# Nanobody replacements against a TIGR02450 family Trp-rich protein

The target was a TIGR02450 family Trp-rich protein from Gammaproteobacteria.

Target sequence: MNKINPKKLLNSKWTAVTPINKEKHFIISKMQFDEEGIVVVDCCIEAVMSKRAMTINWLDLKDESHWLQGWK

Starting nanobody, numbered sequentially along the chain: QVQLQESGGGLVQAGGSLRLSCAASERTISFDLMGWYRQAPGKEREFVATIVLGGNTDYADSVKGRFTISRDNAKNTVYLQMNSLKPEDTAVYYCAAFIATPERLSEYWGQGTQVTVSS

Every structure and binding outcome described here was predicted by computation, and none was measured.

## Trial 1: R104L

R104L, in the binder's CDR3, ranked lower than the starting design. The arginine had only grazed target N11, yet with leucine the complex could no longer be modelled with confidence. So slight a contact did not explain the loss, and the starting design remained the incumbent.

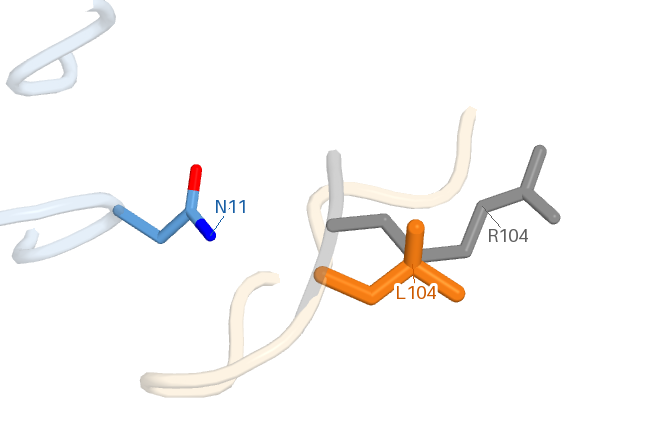
R104L beside target N11, with the old side chain in gray, the new one in orange and target residues in blue. Only one of the repeated predictions is pictured each time, with dashes for its possible hydrogen bonds; the text counts only contacts that most of the models share.

## Trial 2: E107Y

The calculation disfavored E107Y in CDR3. The glutamate had formed a salt bridge with target K51, whereas the tyrosine variant had no reliable pose. A neutral ring cannot supply the lysine's countercharge, which was the likely cost.

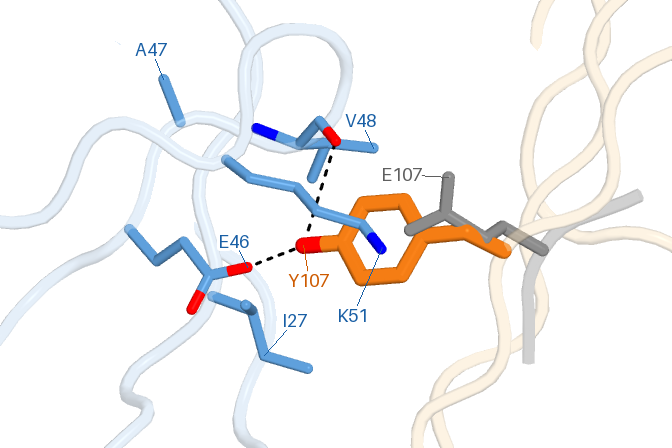
E107Y among target I27, E46, V48 and K51.

## Trial 3: F98R

With F98R, also in CDR3, computed binding went down. The phenylalanine had rested against target V48, M49 and W71, and arginine left the binder's placement uncertain. This hydrophobic patch probably offered little compensation for burying a charge.

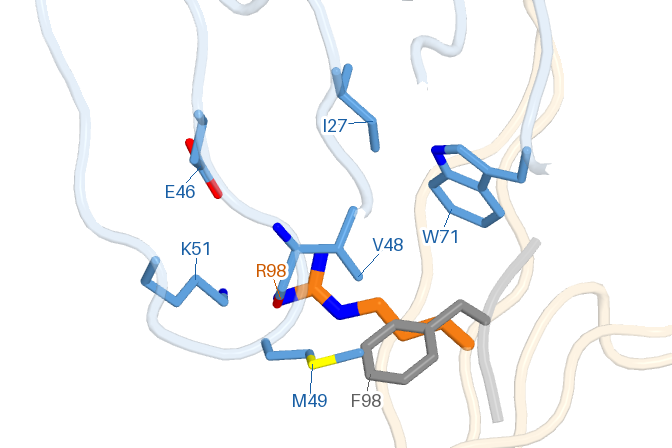
F98R with nearby target residues, including V48, M49 and W71.

## Trial 4: L105Y

L105Y in CDR3 ranked far higher and became the incumbent. Both side chains lay against target I27, so the broader ring may simply have covered it better. The gain came even though binder E103 lost its backbone hydrogen bond to target N11 and binder E107 drew close to the like charge of target E46. The contacts alone did not account for its size.

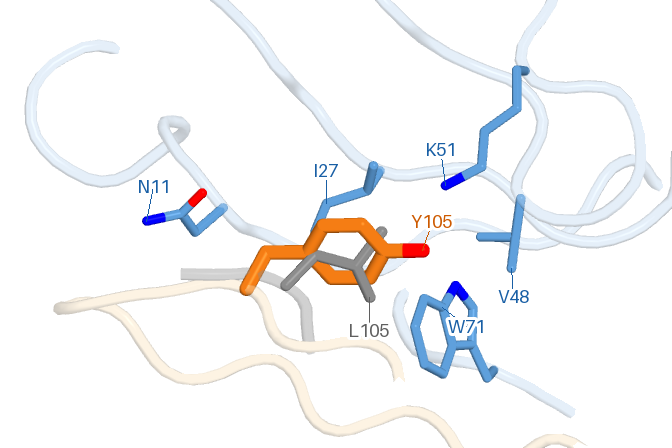
L105Y alongside target N11, I27, V48, K51 and W71.

## Trial 5: F98W

F98W was favored by the calculation and joined L105Y in the incumbent. Tryptophan kept the contacts with target V48 and W71, though in this model neither it nor binder T50 retained target M49. Binder A100 now reached target W71, and binder E107 no longer crowded target E46. The larger indole plausibly seated CDR3 better on the hydrophobic patch.

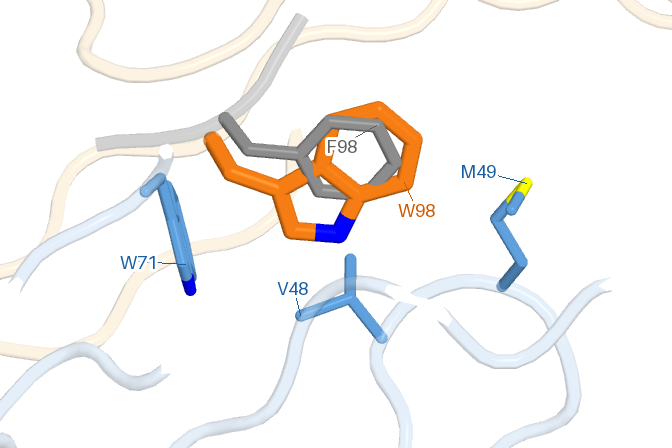
F98W next to target V48, M49 and W71.

## Trial 6: W98R

W98R was expected to hurt, so the tryptophan stayed. This time arginine could be placed, and it still touched target V48 and W71, but binder A100 lost its contact with W71. Arginine had now fallen short of both aromatic residues, suggesting that the patch rewarded a nonpolar ring more than mere reach.

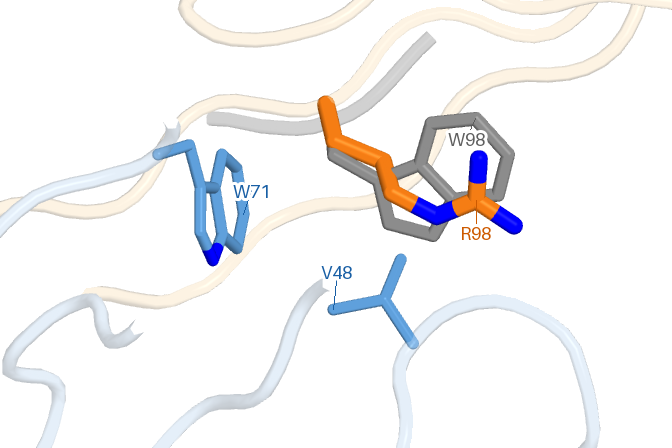
W98R with target V48 and W71.

## Trial 7: P102V

The CDR3 replacement P102V ranked below the incumbent. Valine preserved the backbone hydrogen bond to target N11, and binder T50 regained target M49, so no lost contact explained the result. Proline may have helped by restricting the loop's conformation.

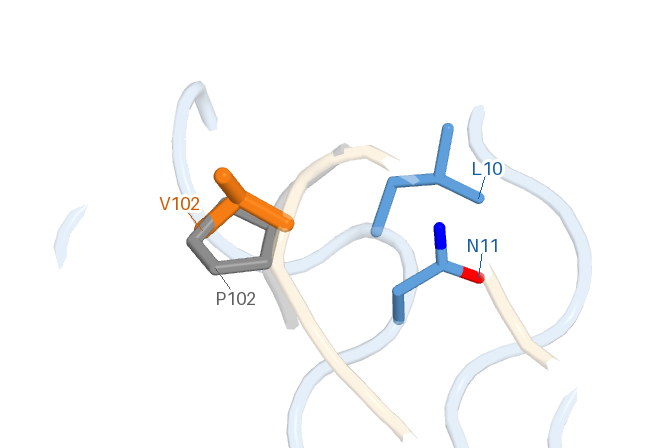
P102V near target L10 and N11.

## Trial 8: D58F+P102E

D58F+P102E left computed binding about level, and the incumbent stood. In CDR2, D58 had formed a salt bridge with target K24; phenylalanine exchanged that for packing across target P19, K22, K24 and M49. In CDR3, E102 kept the backbone bond to target N11 and added a salt bridge to target K8.

Binder L33 also met target H25, and binder Y37 hydrogen-bonded to the backbone of target M49. These gains may have offset the loss of the aspartate and proline, but the two effects could not be separated.

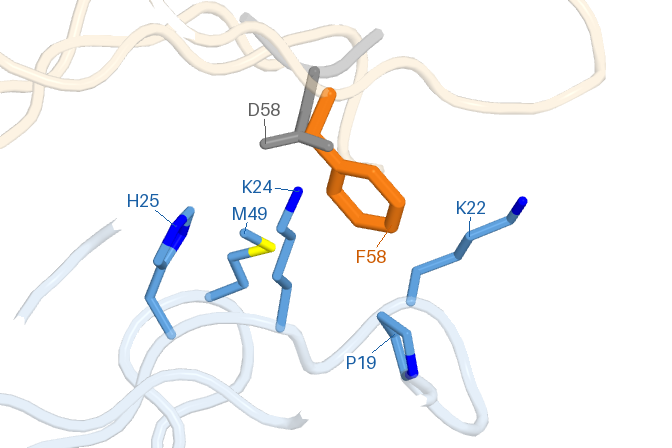
D58F among target P19, K22, K24, H25 and M49.

## Trial 9: L33I

L33I in CDR1 ranked about the same as the incumbent and was not kept. Leucine had touched target W71, while isoleucine also reached target H25 and M49. Binder T50 and W98 picked up M49 as binder F47 let go of it, and binder V52 lost target W71. The packing appeared to be redistributed without net benefit.

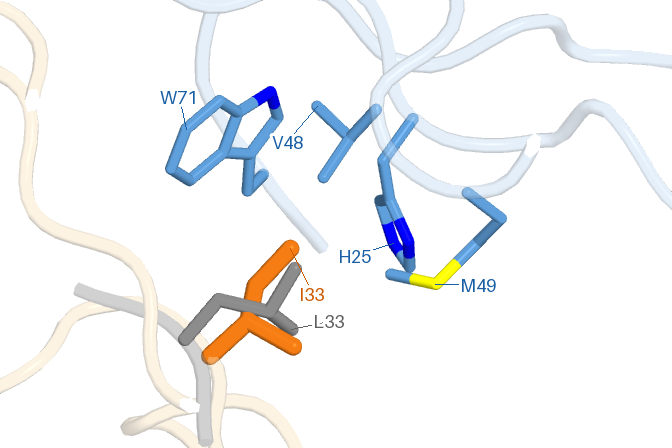
L33I with target H25, V48, M49 and W71.

## Trial 10: A100G

Computed binding fell sharply with A100G in CDR3. Glycine retained the backbone hydrogen bond to target K13 but lost alanine's packing against target K13 and W71. New contacts from binder L33 to target H25 and binder T50 to target M49 did not compensate. The methyl group probably filled a small space, and glycine may also have loosened the loop.

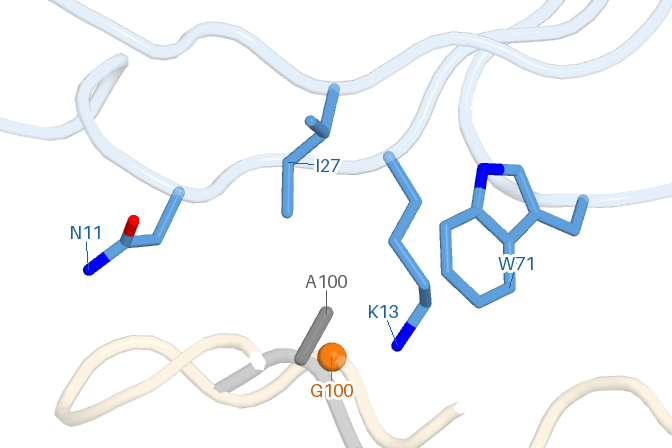
A100G beside target N11, K13, I27 and W71.

## Trial 11: D58N

D58N was strongly disfavored. Aspartate had packed and formed a salt bridge with target K24, whereas asparagine only brushed target K22 and K24, although binder T50 gained target M49. Because the two side chains are so similar in size, the missing charge was the likely cause. Phenylalanine may have been tolerated earlier because it brought extra packing, or because P102E accompanied it.

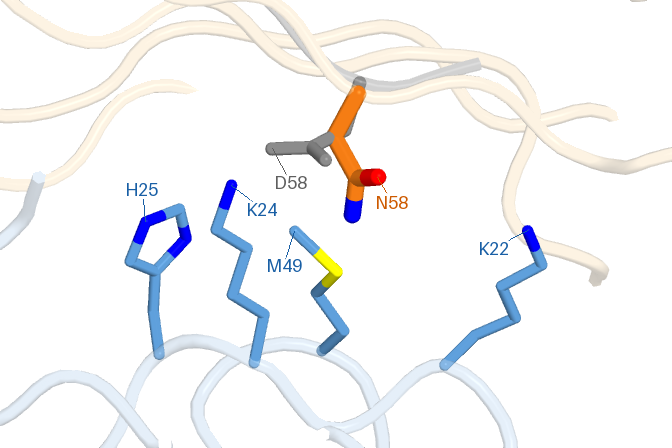
D58N near target K22, K24, H25 and M49.

## Trial 12: L53D

L53D in CDR2 made little difference to the ranking and was not carried forward. Neither residue held a consistent contact with the target, which probably explained why so large a chemical change was tolerated. Binder L33, T50 and W98 all gained contact with target M49, to no evident advantage.

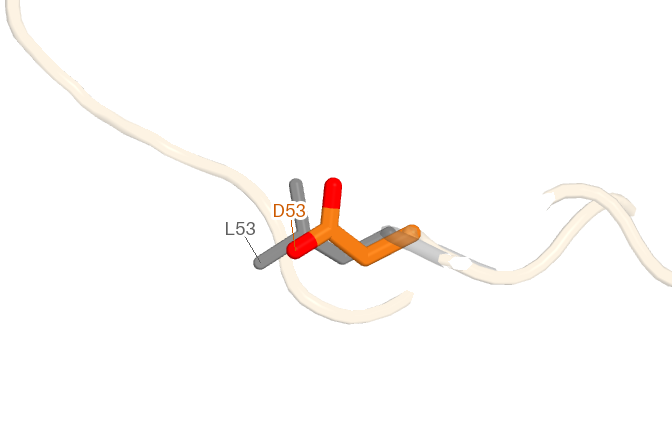
L53D, with no target residue near enough to be drawn.

## Trial 13: L33V

L33V ranked far below the incumbent. Valine still met target W71, while binder V52 lost that residue and binder T50 gained target M49. Both shifts had also accompanied the neutral L33I, so they could hardly explain the drop. Size was a better candidate, since valine is a carbon smaller than either leucine or isoleucine.

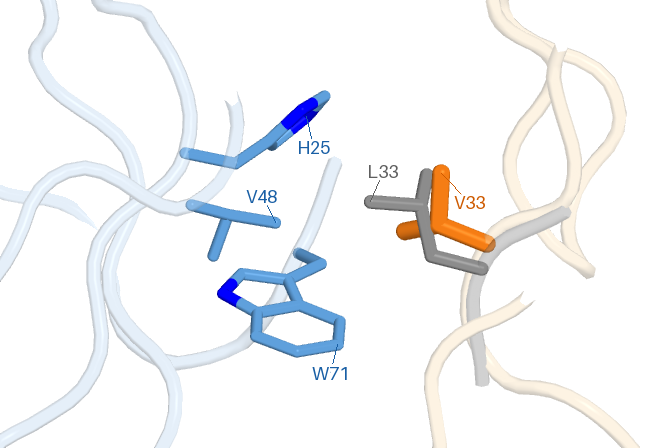
L33V alongside target H25, V48 and W71.

## Trial 14: F31I+R104K

Computed binding went up with F31I+R104K, and both replacements entered the incumbent. Position 31 in CDR1 had no persistent target contact before or after, and lysine at 104 skimmed target N11 much as arginine had. Binder L33 gained target H25 and binder T50 gained target M49, while binder A100 lost target W71. An indirect adjustment of the loops was possible, but neither replacement could be credited alone.

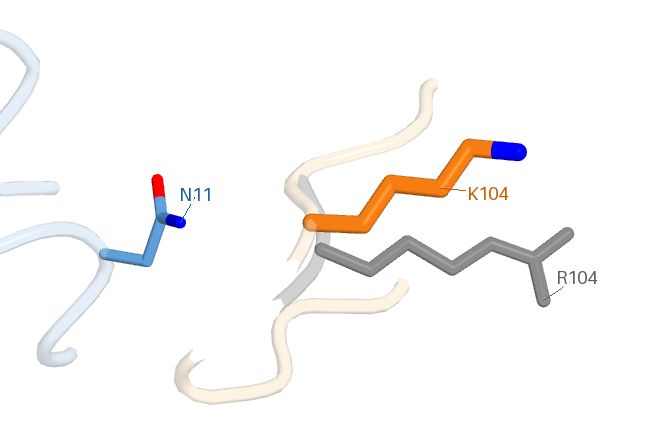
R104K next to target N11.

## Trial 15: D32L+L33W

The CDR1 pair D32L+L33W was expected to hurt badly. D32 had lain against target K13 and W71 and formed a salt bridge with the lysine, while L33 had touched target H25 and W71. The variant could not be placed reliably. Loss of the charge, crowding by the indole, or both could have been responsible.

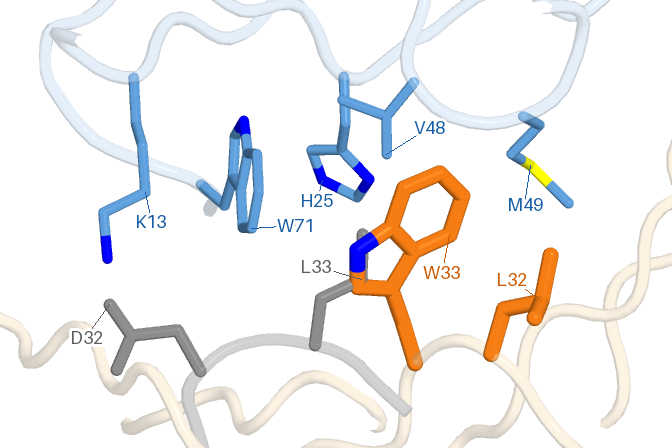
D32L+L33W among target K13, H25, V48, M49 and W71.

## Trial 16: P102E+K104I

P102E+K104I ranked much lower. The backbone bond from position 102 to target N11 survived, as did the glancing contact from 104, leaving the fall unexplained by contacts. It echoed the earlier losses on removing the proline or making 104 hydrophobic, although P102E had been tolerated alongside D58F.

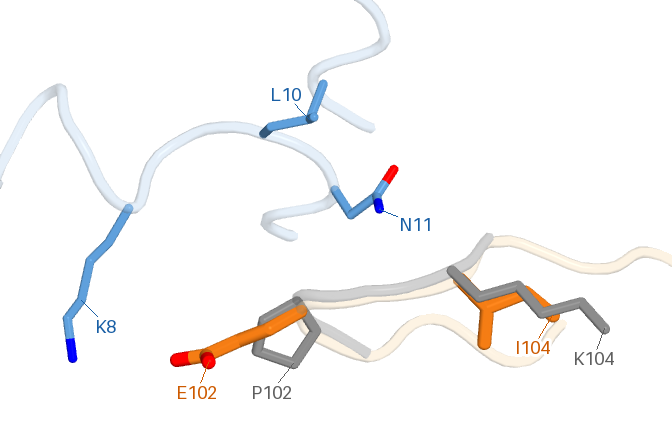
P102E+K104I with target K8, L10 and N11.

## Trial 17: Y105D

The calculation heavily disfavored Y105D. In the incumbent, tyrosine lay against both I27 and W71 of the target; with aspartate, no trustworthy pose emerged. A short, charged side chain was presumably a poor match for this nonpolar surface, consistent with the earlier advantage of tyrosine over leucine.

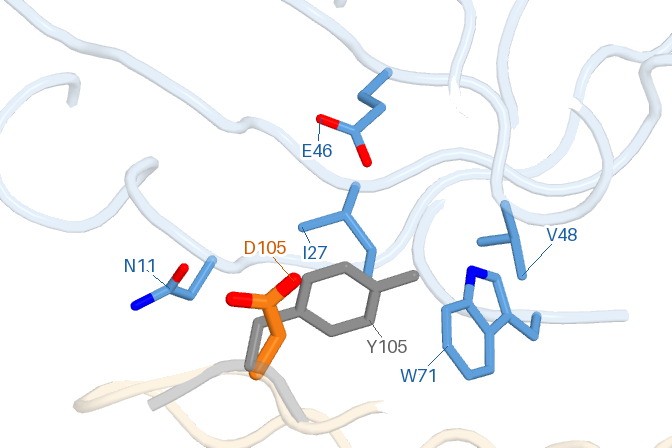
Y105D near target N11, I27, E46, V48 and W71.

## Trial 18: L33D+W98M

With L33D+W98M, computed binding dropped steeply. L33 had covered target H25 and W71, and W98 had covered target V48, M49 and W71, but the variant's binding mode was uncertain. Adding a carboxylate and removing a ring probably undermined the packing around W71, though the share of each was unknown.

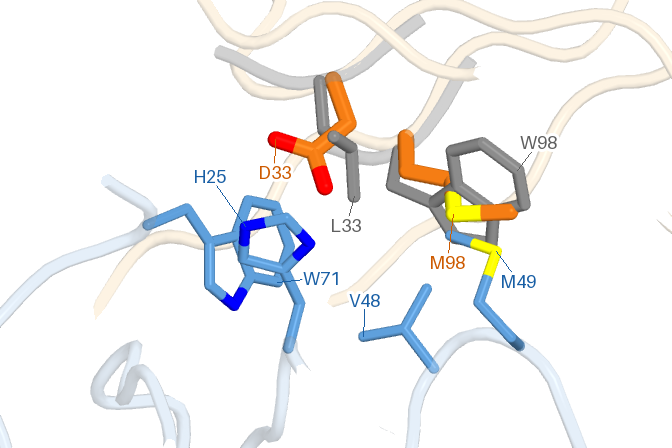
L33D+W98M laid onto the earlier design's pose, with target H25, V48, M49 and W71.

## Trial 19: W98F+I99K

W98F+I99K in CDR3 ranked lower than the incumbent. Phenylalanine kept target V48 and W71 but lost target M49, and binder E107 again approached the like charge of target E46. I99 had made no stable contact, and lysine there scarcely reached W71. The result agreed with the earlier preference for tryptophan at 98, although I99K may have contributed.

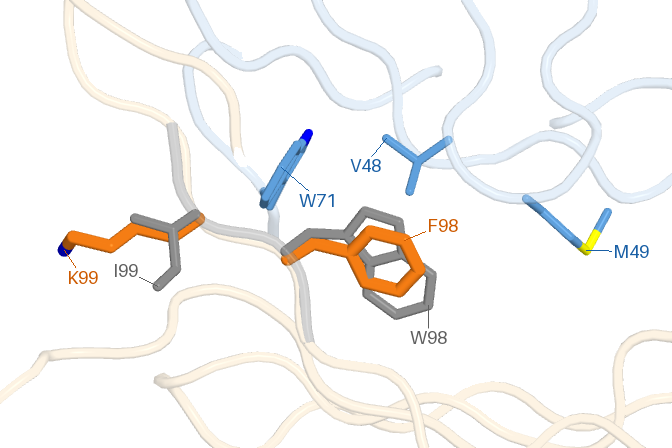
W98F+I99K beside target V48, M49 and W71.

## The final design: F31I+F98W+R104K+L105Y

The best design was the incumbent established in trial 14. It ranked far above the starting nanobody, and its interface was predicted with confidence.

Final sequence: QVQLQESGGGLVQAGGSLRLSCAASERTISIDLMGWYRQAPGKEREFVATIVLGGNTDYADSVKGRFTISRDNAKNTVYLQMNSLKPEDTAVYYCAAWIATPEKYSEYWGQGTQVTVSS

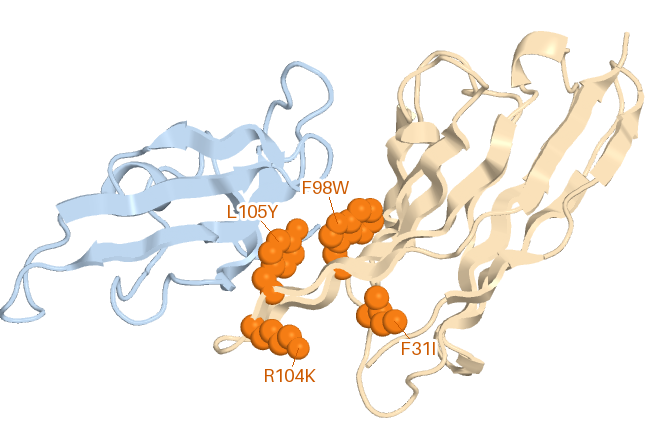
The whole final complex, with the target in pale blue, the binder in pale orange and the side chains changed by F31I+F98W+R104K+L105Y as orange spheres.

## What this target wants from a binder

The predictions favored aromatic coverage of the target's hydrophobic surface, with binder W98 against V48, M49 and W71, and binder Y105 against I27 and W71. Nearby, they preferred leucine or isoleucine to valine at binder position 33, and alanine to glycine at 100. Binder Y37, F47 and T50 surrounded target M49, and binder V52 and N56 met target K72, though none of these was varied.

Around that core, the favored design paired binder D32, D58 and E107 with target K13, K24 and K51, respectively; the evidence for needing D32 was weakest, since it was never replaced alone. The backbone at binder A100 and P102 bonded to target K13 and N11. Proline at 102 and a basic residue at 104 appeared the safer choices, while position 53 tolerated aspartate.

The calculations argued against charged side chains on the hydrophobic surface, trimming the residues that packed there, and removing a salt bridge without compensation. Extra contacts alone did not reliably raise predicted binding.